Mutating a minibinder against a Sphingomonas DUF192 domain-containing protein

The binder covers a surface made mostly of loops on the target, a DUF192 domain-containing protein from Sphingomonas. Exposed aromatic rings, a proline and backbone hydrogen-bonding groups lie there among a few charged side chains. All structures and outcomes here are computational predictions of the interface, and none is an experimental measurement.

Target sequence: MRAFFAAALLTLAAPPFAVSAEPMGRAQSLASQPLAIRSGGTVHRFHVEVARTAQEQTTGLMFRRALAGDRGMIFPMQPPRFASFWMKNTLIPLDLLFLRDGGTISSIAPMATPLSLAPIDSIEPVVAVLELKGGEAARRGIKPGDVVTWQASPLRERPDKG

Starting binder, 92 residues: MKEIVRTVVDEDGEEEIVVMRDIPGGLAVHQIPDRRDIFLSLFVYRDKEGEVRTQLNIQREPGVEVSEEEAERLGEELLRRYPDVYEEVKRR

Predicted starting complex, target first:
């Protein structure tokens, strides 16, 4: 039997000890960067927040009451792994775009239902998940096979070496 | 993609929703407890070299911590609870 226990831990970042702070129903606000999706002969341009730490990815777009059609959030996942997302605490519908290595869209979960706990999975290991306003992919004709480009590593802040 | 959704009762009498889903090259098992702040997803699949692999994803409420040791324990427990998932992927 060649079972390997590869425990892939998607998140880690515990808050430092602190915080049994009050549970917060507050949206986060993260640094944005440009992102482009090439679909056929058209380039669609967005400005997306980048959720890098475990805490940032856990919160994601929770508690947002609106998202503009040229905004979104990207969730890097290095090394590539299966992604599983939910809509807990998420008040607006979203499109989830699962990106394979190289930035090609592997699959799209369109119009994810607000507040749903139903798991939303990638169909293969992915390097990132991109969340857009629900319906935006369809409205723009964005589909699997289209290519997403963004700056994958703004290395401005490496608090600890590791 | 085939999907099975079941409600099961855990040892504390609490309902859990379990979703079992085909994925390319494998199976996913999602455990969604009603009152717990942790959601577990186990992927069992064949990698590019043909080896059966497992991957545990943990989703949690903001502010909840899970150590690496705790994550390993949860993954092992989920595999023991659903041994048919690993065996089915191995058989394929």
């Amino acid at each position: 039997m060649r079972a390997f226990f590869a425990a892939a831990l998607l998140t880690l970042a515990a808050p430092p000890f602190a915080v049994s702070a009050e549970p917060m129903g507050r949206a986060q606000s993260l640094a944005s960067q440009p992102l482009a999706i090439r679909s056929g002969g058209t380039v669609h341009r967005f400005h997306v927040e980048v959720a890098r730490t475990a805490q940032e990815q856990t919160t994601g777009l929770m508690f947002r009451r609106a998202l503009a059609g040229d905004r979104g959030m990207i969730f890097p996942m290095q090394p590539p792994r299966f992604a599983s997302f939910w809509m807990k605490n998420t008040l607006i519908p979203l499109d989830l775009l699962f990106l394979r290595d190289g930035g090609t869209i592997s699959s799209i979960a369109p119009m994810a239902t607000p507040l749903s706990l139903a798991p939303i999975d990638s169909i293969e290991p992915v390097v990132a998940v991109l969340e857009l306003k629900g319906g935006e992919a369809a409205r723009r004709g964005i589909k699997p096979g289209d290519v997403v480009t963004w700056q994958a590593s703004p290395l401005r802040e490496r608090p600890d070496k590791g | 993609m085939k999907e099975i959704v079941r409600t099961v009762v855990d040892e504390d009498g609490e309902e859990e929703i379990v979703v079992m889903r085909d994925i390319p090259g494998g199976l996913a098992v999602h455990q969604i407890p009603d009152r717990r702040d942790i959601f577990l997803s186990l992927f069992v699949y064949r990698d590019k070299e043909g080896e059966v692999r497992t991957q545990l994803n943990i989703q949690r409420e903001p502010g909840v911590e899970v150590s690496e040791e705790e994550a390993e324990r949860l993954g092992e427990e989920l595999l023991r609870r659903y041994p048919d998932v690993y065996e089915e992927v191995k058989r394929r």

Strands 4 and 5 of the binder lie against the target stretch from R81 to W86. Strands 2 and 3 meet a second stretch, from target L117 to I123, and the loop after strand 5 reaches target K88, N89, T58 and M62. Each round mutates the baseline, meaning the best design so far, and is compared with it.

Round 1. Here R21Q with I32M lowers predicted binding sharply. In the baseline, binder R21 on strand 2 forms a salt bridge with target D121 and a hydrogen bond to the backbone of target P119. Binder I32 on strand 3 rests against target L117 and P119. Glutamine gives up the positive charge, and methionine replaces a branched side chain with a more flexible one. Either could matter, but the variant cannot be placed reliably on the target, so its new contacts are unknown.

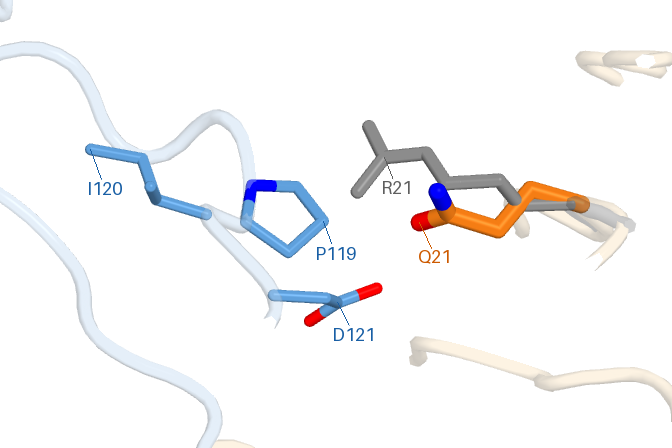
R21Q near target P119, I120 and D121, with the variant laid onto the earlier pose, the old side chain in gray, the new one in orange and target residues in blue. Here and below, any dashes link polar atoms that lie close in one sampled model; the discussion ignores those that don't recur across predictions.

Round 2. The E68K and A71V variant is set against the baseline, and its predicted binding is far inferior. Both positions are in the binder's helix, and neither has a stable contact with the target. The variant yields no dependable binding arrangement, which the contacts do not explain.

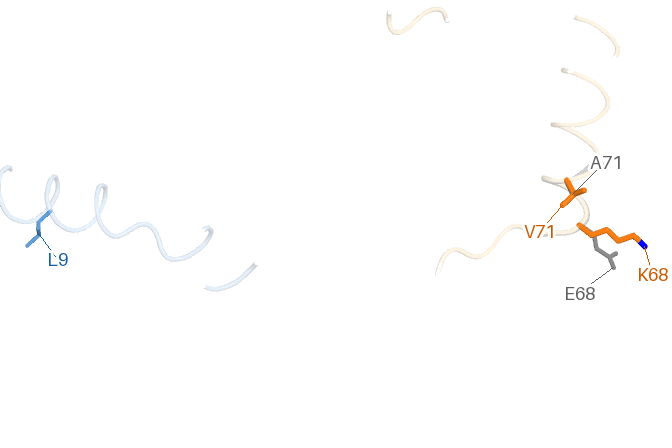
E68K and A71V, with target L9 drawn.

Round 3. Modelled binding under N57V and E76D is impaired. Binder N57 on strand 5 hydrogen-bonds to the backbone of target F82, while E76 in the helix has no regular partner on the target. A valine side chain cannot make that bond, which is a plausible cause. However, the variant's placement is uncertain and the two mutations are not separated.

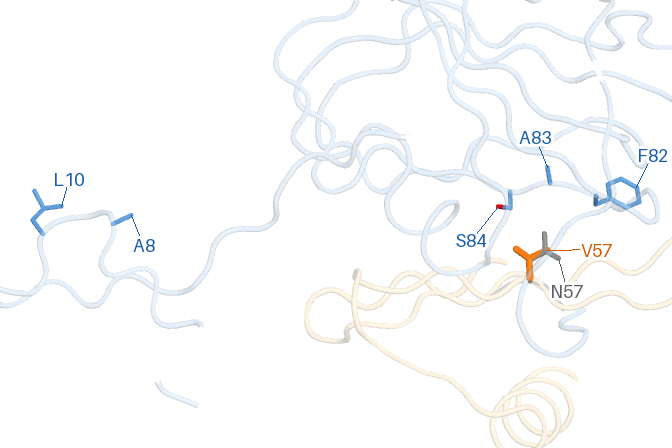
N57V with target F82, A83 and S84, along with A8 and L10.

Round 4. The R21N and Y45I variant is expected to leave the binder much less able to bind the target. Asparagine is neutral and much shorter than arginine, so it cannot reproduce the salt bridge to target D121. On strand 4, isoleucine removes the ring that binder Y45 sets against target F82. No trustworthy pose emerges, and either loss could be responsible.

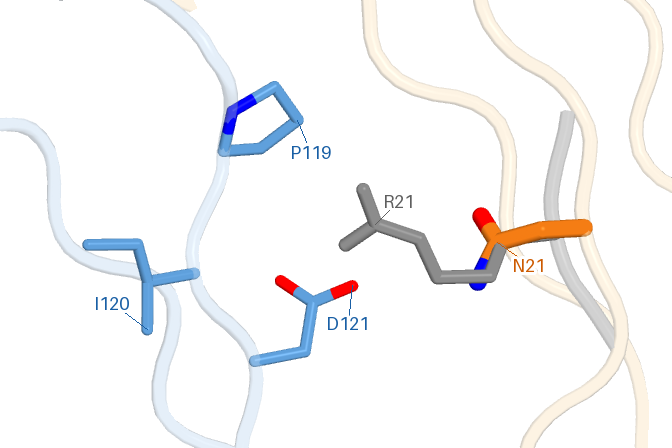
R21N near target P119, I120 and D121, with the variant laid onto the earlier pose.

Round 5. Here P62V with G63K greatly lowers predicted binding. Binder P62, in the loop after strand 5, nestles against target T58 and M62, while its neighbour G63 makes no lasting contact. Proline restricts the backbone and glycine permits unusual turns, so replacing both may reshape the loop. This remains an inference, since the variant's position on the target is unresolved.

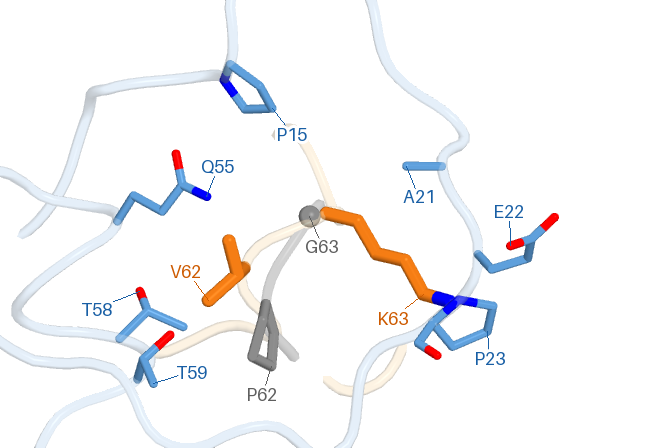
P62V and G63K near target residues including E22, Q55, T58 and T59, with the variant laid onto the earlier pose.

Round 6. Set against the baseline, the M20L variant shows inferior computed binding. Neither methionine nor leucine at this strand 2 position engages the target consistently. The binder shifts on the target, but no direct contact accounts for the decline.

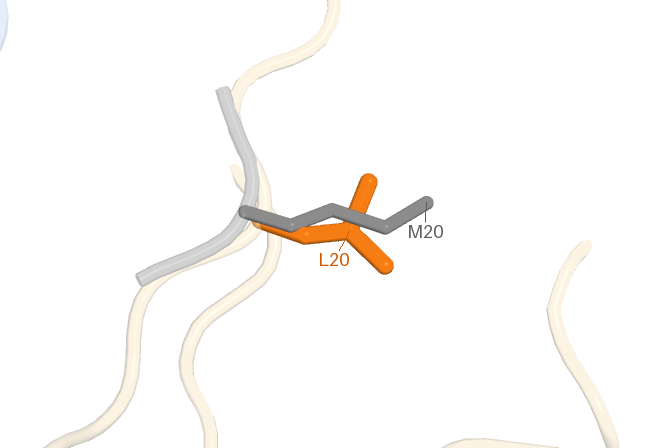
M20L, with no target residue close enough to be drawn.

Round 7. Predicted binding under I17T and F39L is greatly improved, and this variant becomes the baseline. Binder position 17 on strand 2 has no stable target contact before or after. On strand 4, L39 keeps the contacts of F39 with target W86 and P119. The binder settles differently: its H30 now also leans on target D121, its R36 meets target L117, and its N57 hydrogen-bonds to target S84. The hydrogen bond from binder E61 to target N89 is lost. A smaller hydrophobic side chain may fit better between the two target rings, though I17T could share the credit.

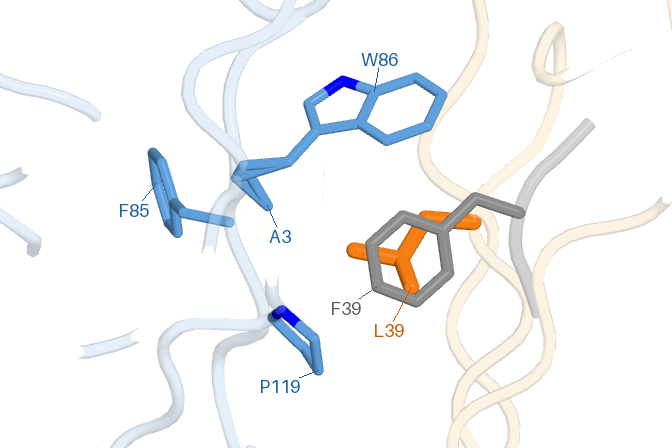
F39L with target W86, P119, F85 and A3, with the old binder laid onto the new pose.

Round 8. The L74K variant is expected to be better able to bind the target, and it is carried forward. This helix position makes no sustained target contact with either side chain. Two recent gains actually disappear, the packing of binder H30 against target D121 and the hydrogen bond from binder N57 to target S84. The contacts therefore do not explain the improvement.

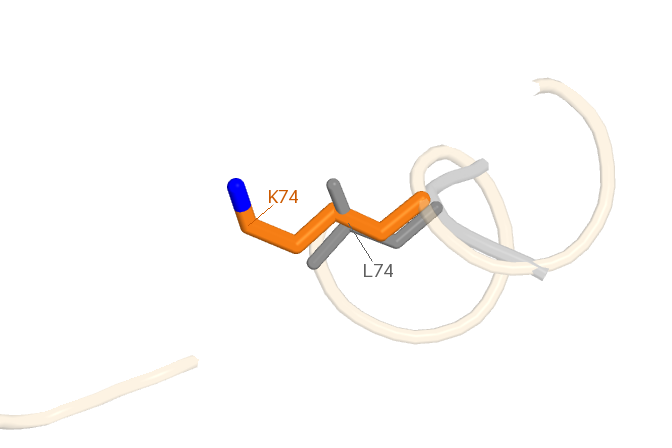
L74K, with no target residue near enough to be drawn.

Round 9. Here I23T, R36S, L39R and R60N together lower predicted binding by a large margin. In the binder's loops, T23 loses the contact I23 has with target F82, and S36 loses both the contact with target L117 and a backbone hydrogen bond to target K88. On strand 5, R60 lies against target T58, whereas N60 only grazes T58 and W86. Binder R39 still touches target W86 and P119 and adds hydrogen bonds to the backbone of F85 and L117. The pose moves, and binder R21 gains packing against target P119. The new bonds apparently fail to offset the lost contacts or the cost of a charge between nonpolar rings, but no single mutation can be blamed.

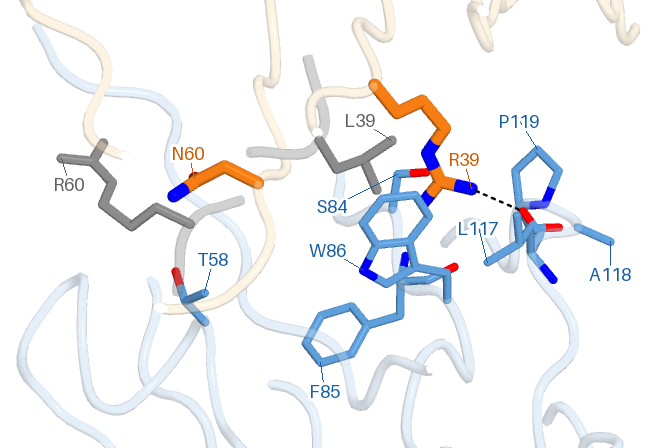
L39R and R60N with target residues including T58, F85, W86, L117 and P119.

Round 10. Compared with the baseline, the D37G variant has far inferior modelled binding. This binder loop position only brushes target W86, as either aspartate or glycine, so the changes appear around it. The pose shifts, binder V19 leaves target P119, I32 leaves target L117, and R36 loses its backbone hydrogen bond to target K88, although R21 gains packing against P119. Aspartate may hold the loop in a shape that positions its neighbours, which the more flexible glycine would not preserve.

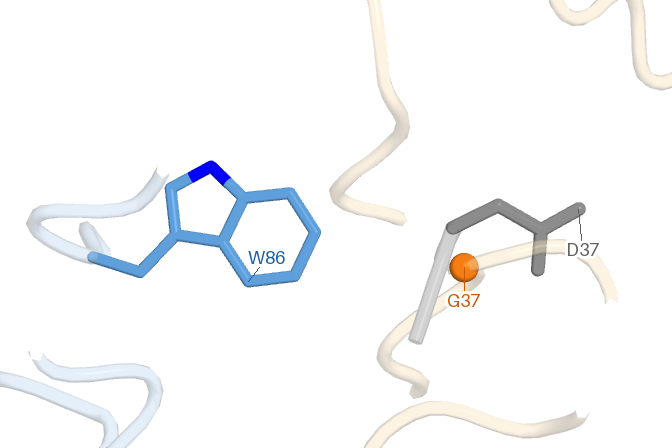
D37G beside target W86.

Round 11. Computed binding under P33L is impaired. Neither side chain at this strand 3 position stays in touch with the target, so the contacts offer no explanation. Proline may help set the backbone next to binder I32.

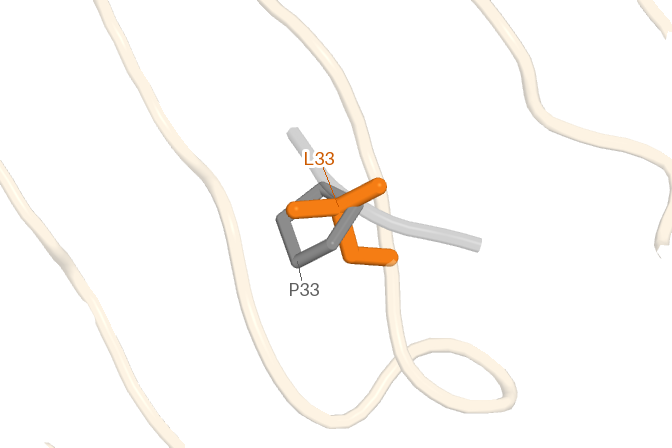
P33L, with no target residue within drawing range.

Round 12. The E3Q variant is predicted to leave the binder about as able to bind the target, and the baseline is kept. Position 3 on strand 1 has no persistent target contact in either form, which fits the small consequence of removing its charge.

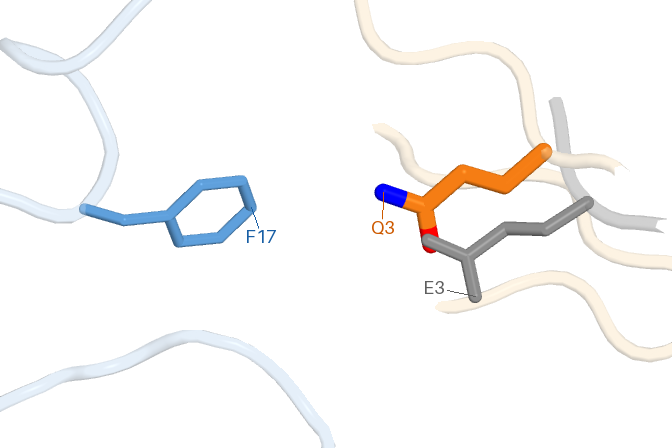
E3Q with target F17.

Round 13. Here R21V lowers predicted binding severely, and the variant has no reliable pose. A valine side chain can form neither the salt bridge to target D121 nor the hydrogen bond to the P119 backbone. Unlike rounds 1 and 4, this round isolates position 21, and it suggests that losing the arginine could alone account for those results.

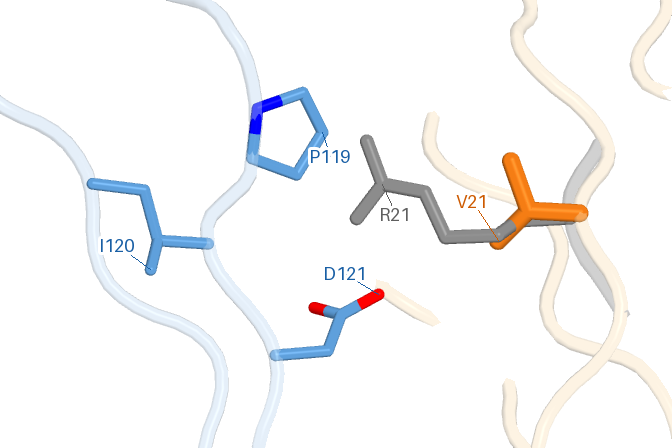
R21V near target P119, I120 and D121, with the variant laid onto the earlier pose.

Round 14. Against the baseline, the E3D and R21Y variant is far inferior in predicted binding. Its placement is again uncertain. E3D keeps the charge at a binder position without stable target contacts, so R21Y is the likelier cause. Tyrosine is large and can donate a hydrogen bond, but like glutamine, asparagine and valine, it offers target D121 no positive charge.

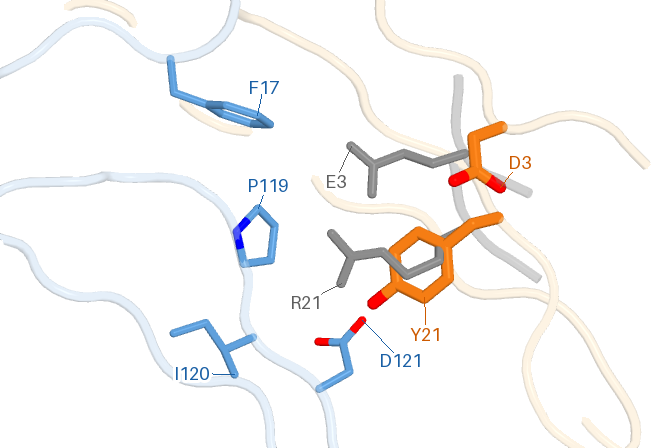
R21Y and E3D with target F17, P119, I120 and D121, with the variant laid onto the earlier pose.

Round 15. Modelled binding under E16N, M20L, L27I and Q31K is improved, and all four are carried forward. These positions on strands 2 and 3 have no regular target contact before or after. Elsewhere, binder G25 gains a backbone-to-backbone hydrogen bond with target I123 and binder F43 adds contact with target A83, while binder V19 leaves target P119. The mutations may subtly adjust how the sheet sits, but none can be credited individually. M20L is unfavorable alone on the earlier baseline in round 6, so its effect may depend on context or be outweighed here.

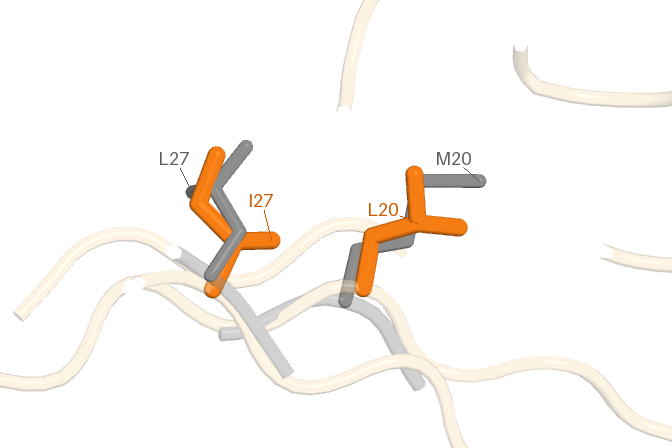
M20L and L27I, with no target residue close enough to be drawn.

The round 15 design is the best overall, with a confidently modelled interface and predicted binding far better than the start. It carries E16N, I17T, M20L, L27I, Q31K, F39L and L74K, of which only L39 holds a stable contact with the target.

Final binder: MKEIVRTVVDEDGEENTVVLRDIPGGIAVHKIPDRRDILLSLFVYRDKEGEVRTQLNIQREPGVEVSEEEAERKGEELLRRYPDVYEEVKRR

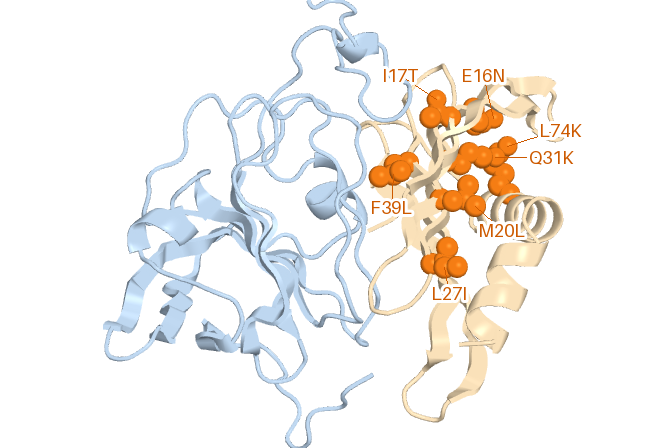
The final complex, with the target in pale blue, the binder in pale orange and side chains that differ from the start as orange spheres.

For this target, the predictions most clearly favor arginine at binder position 21, pairing with target D121 and the P119 backbone, with binder H30 also hydrogen-bonding to D121. They favor nonpolar side chains over the exposed hydrophobic residues: binder L39 against target W86 and P119, I32 against L117, and I23, F43 and Y45 around F82. The best design also supplies polar partners along that stretch, with binder Q55 and N57 bonding to the F82 backbone and S41 and Q59 to S84. At the edges, binder E61 pairs with target K88 and N89, though it lies near the like-charged target E22, and binder P62 covers target T58 and M62. Many of these positions are never varied alone, so their roles rest largely on the modelled contacts.

The predictions argue against neutral replacements for binder R21, glycine at 37 and leucine at 33. With less certainty, they discourage removing the N57 amide, replacing P62 and G63 together, or trading nonpolar contacts for extra hydrogen bonds. Positions that never touch the target also deserve care, since mutations there move predicted binding in both directions.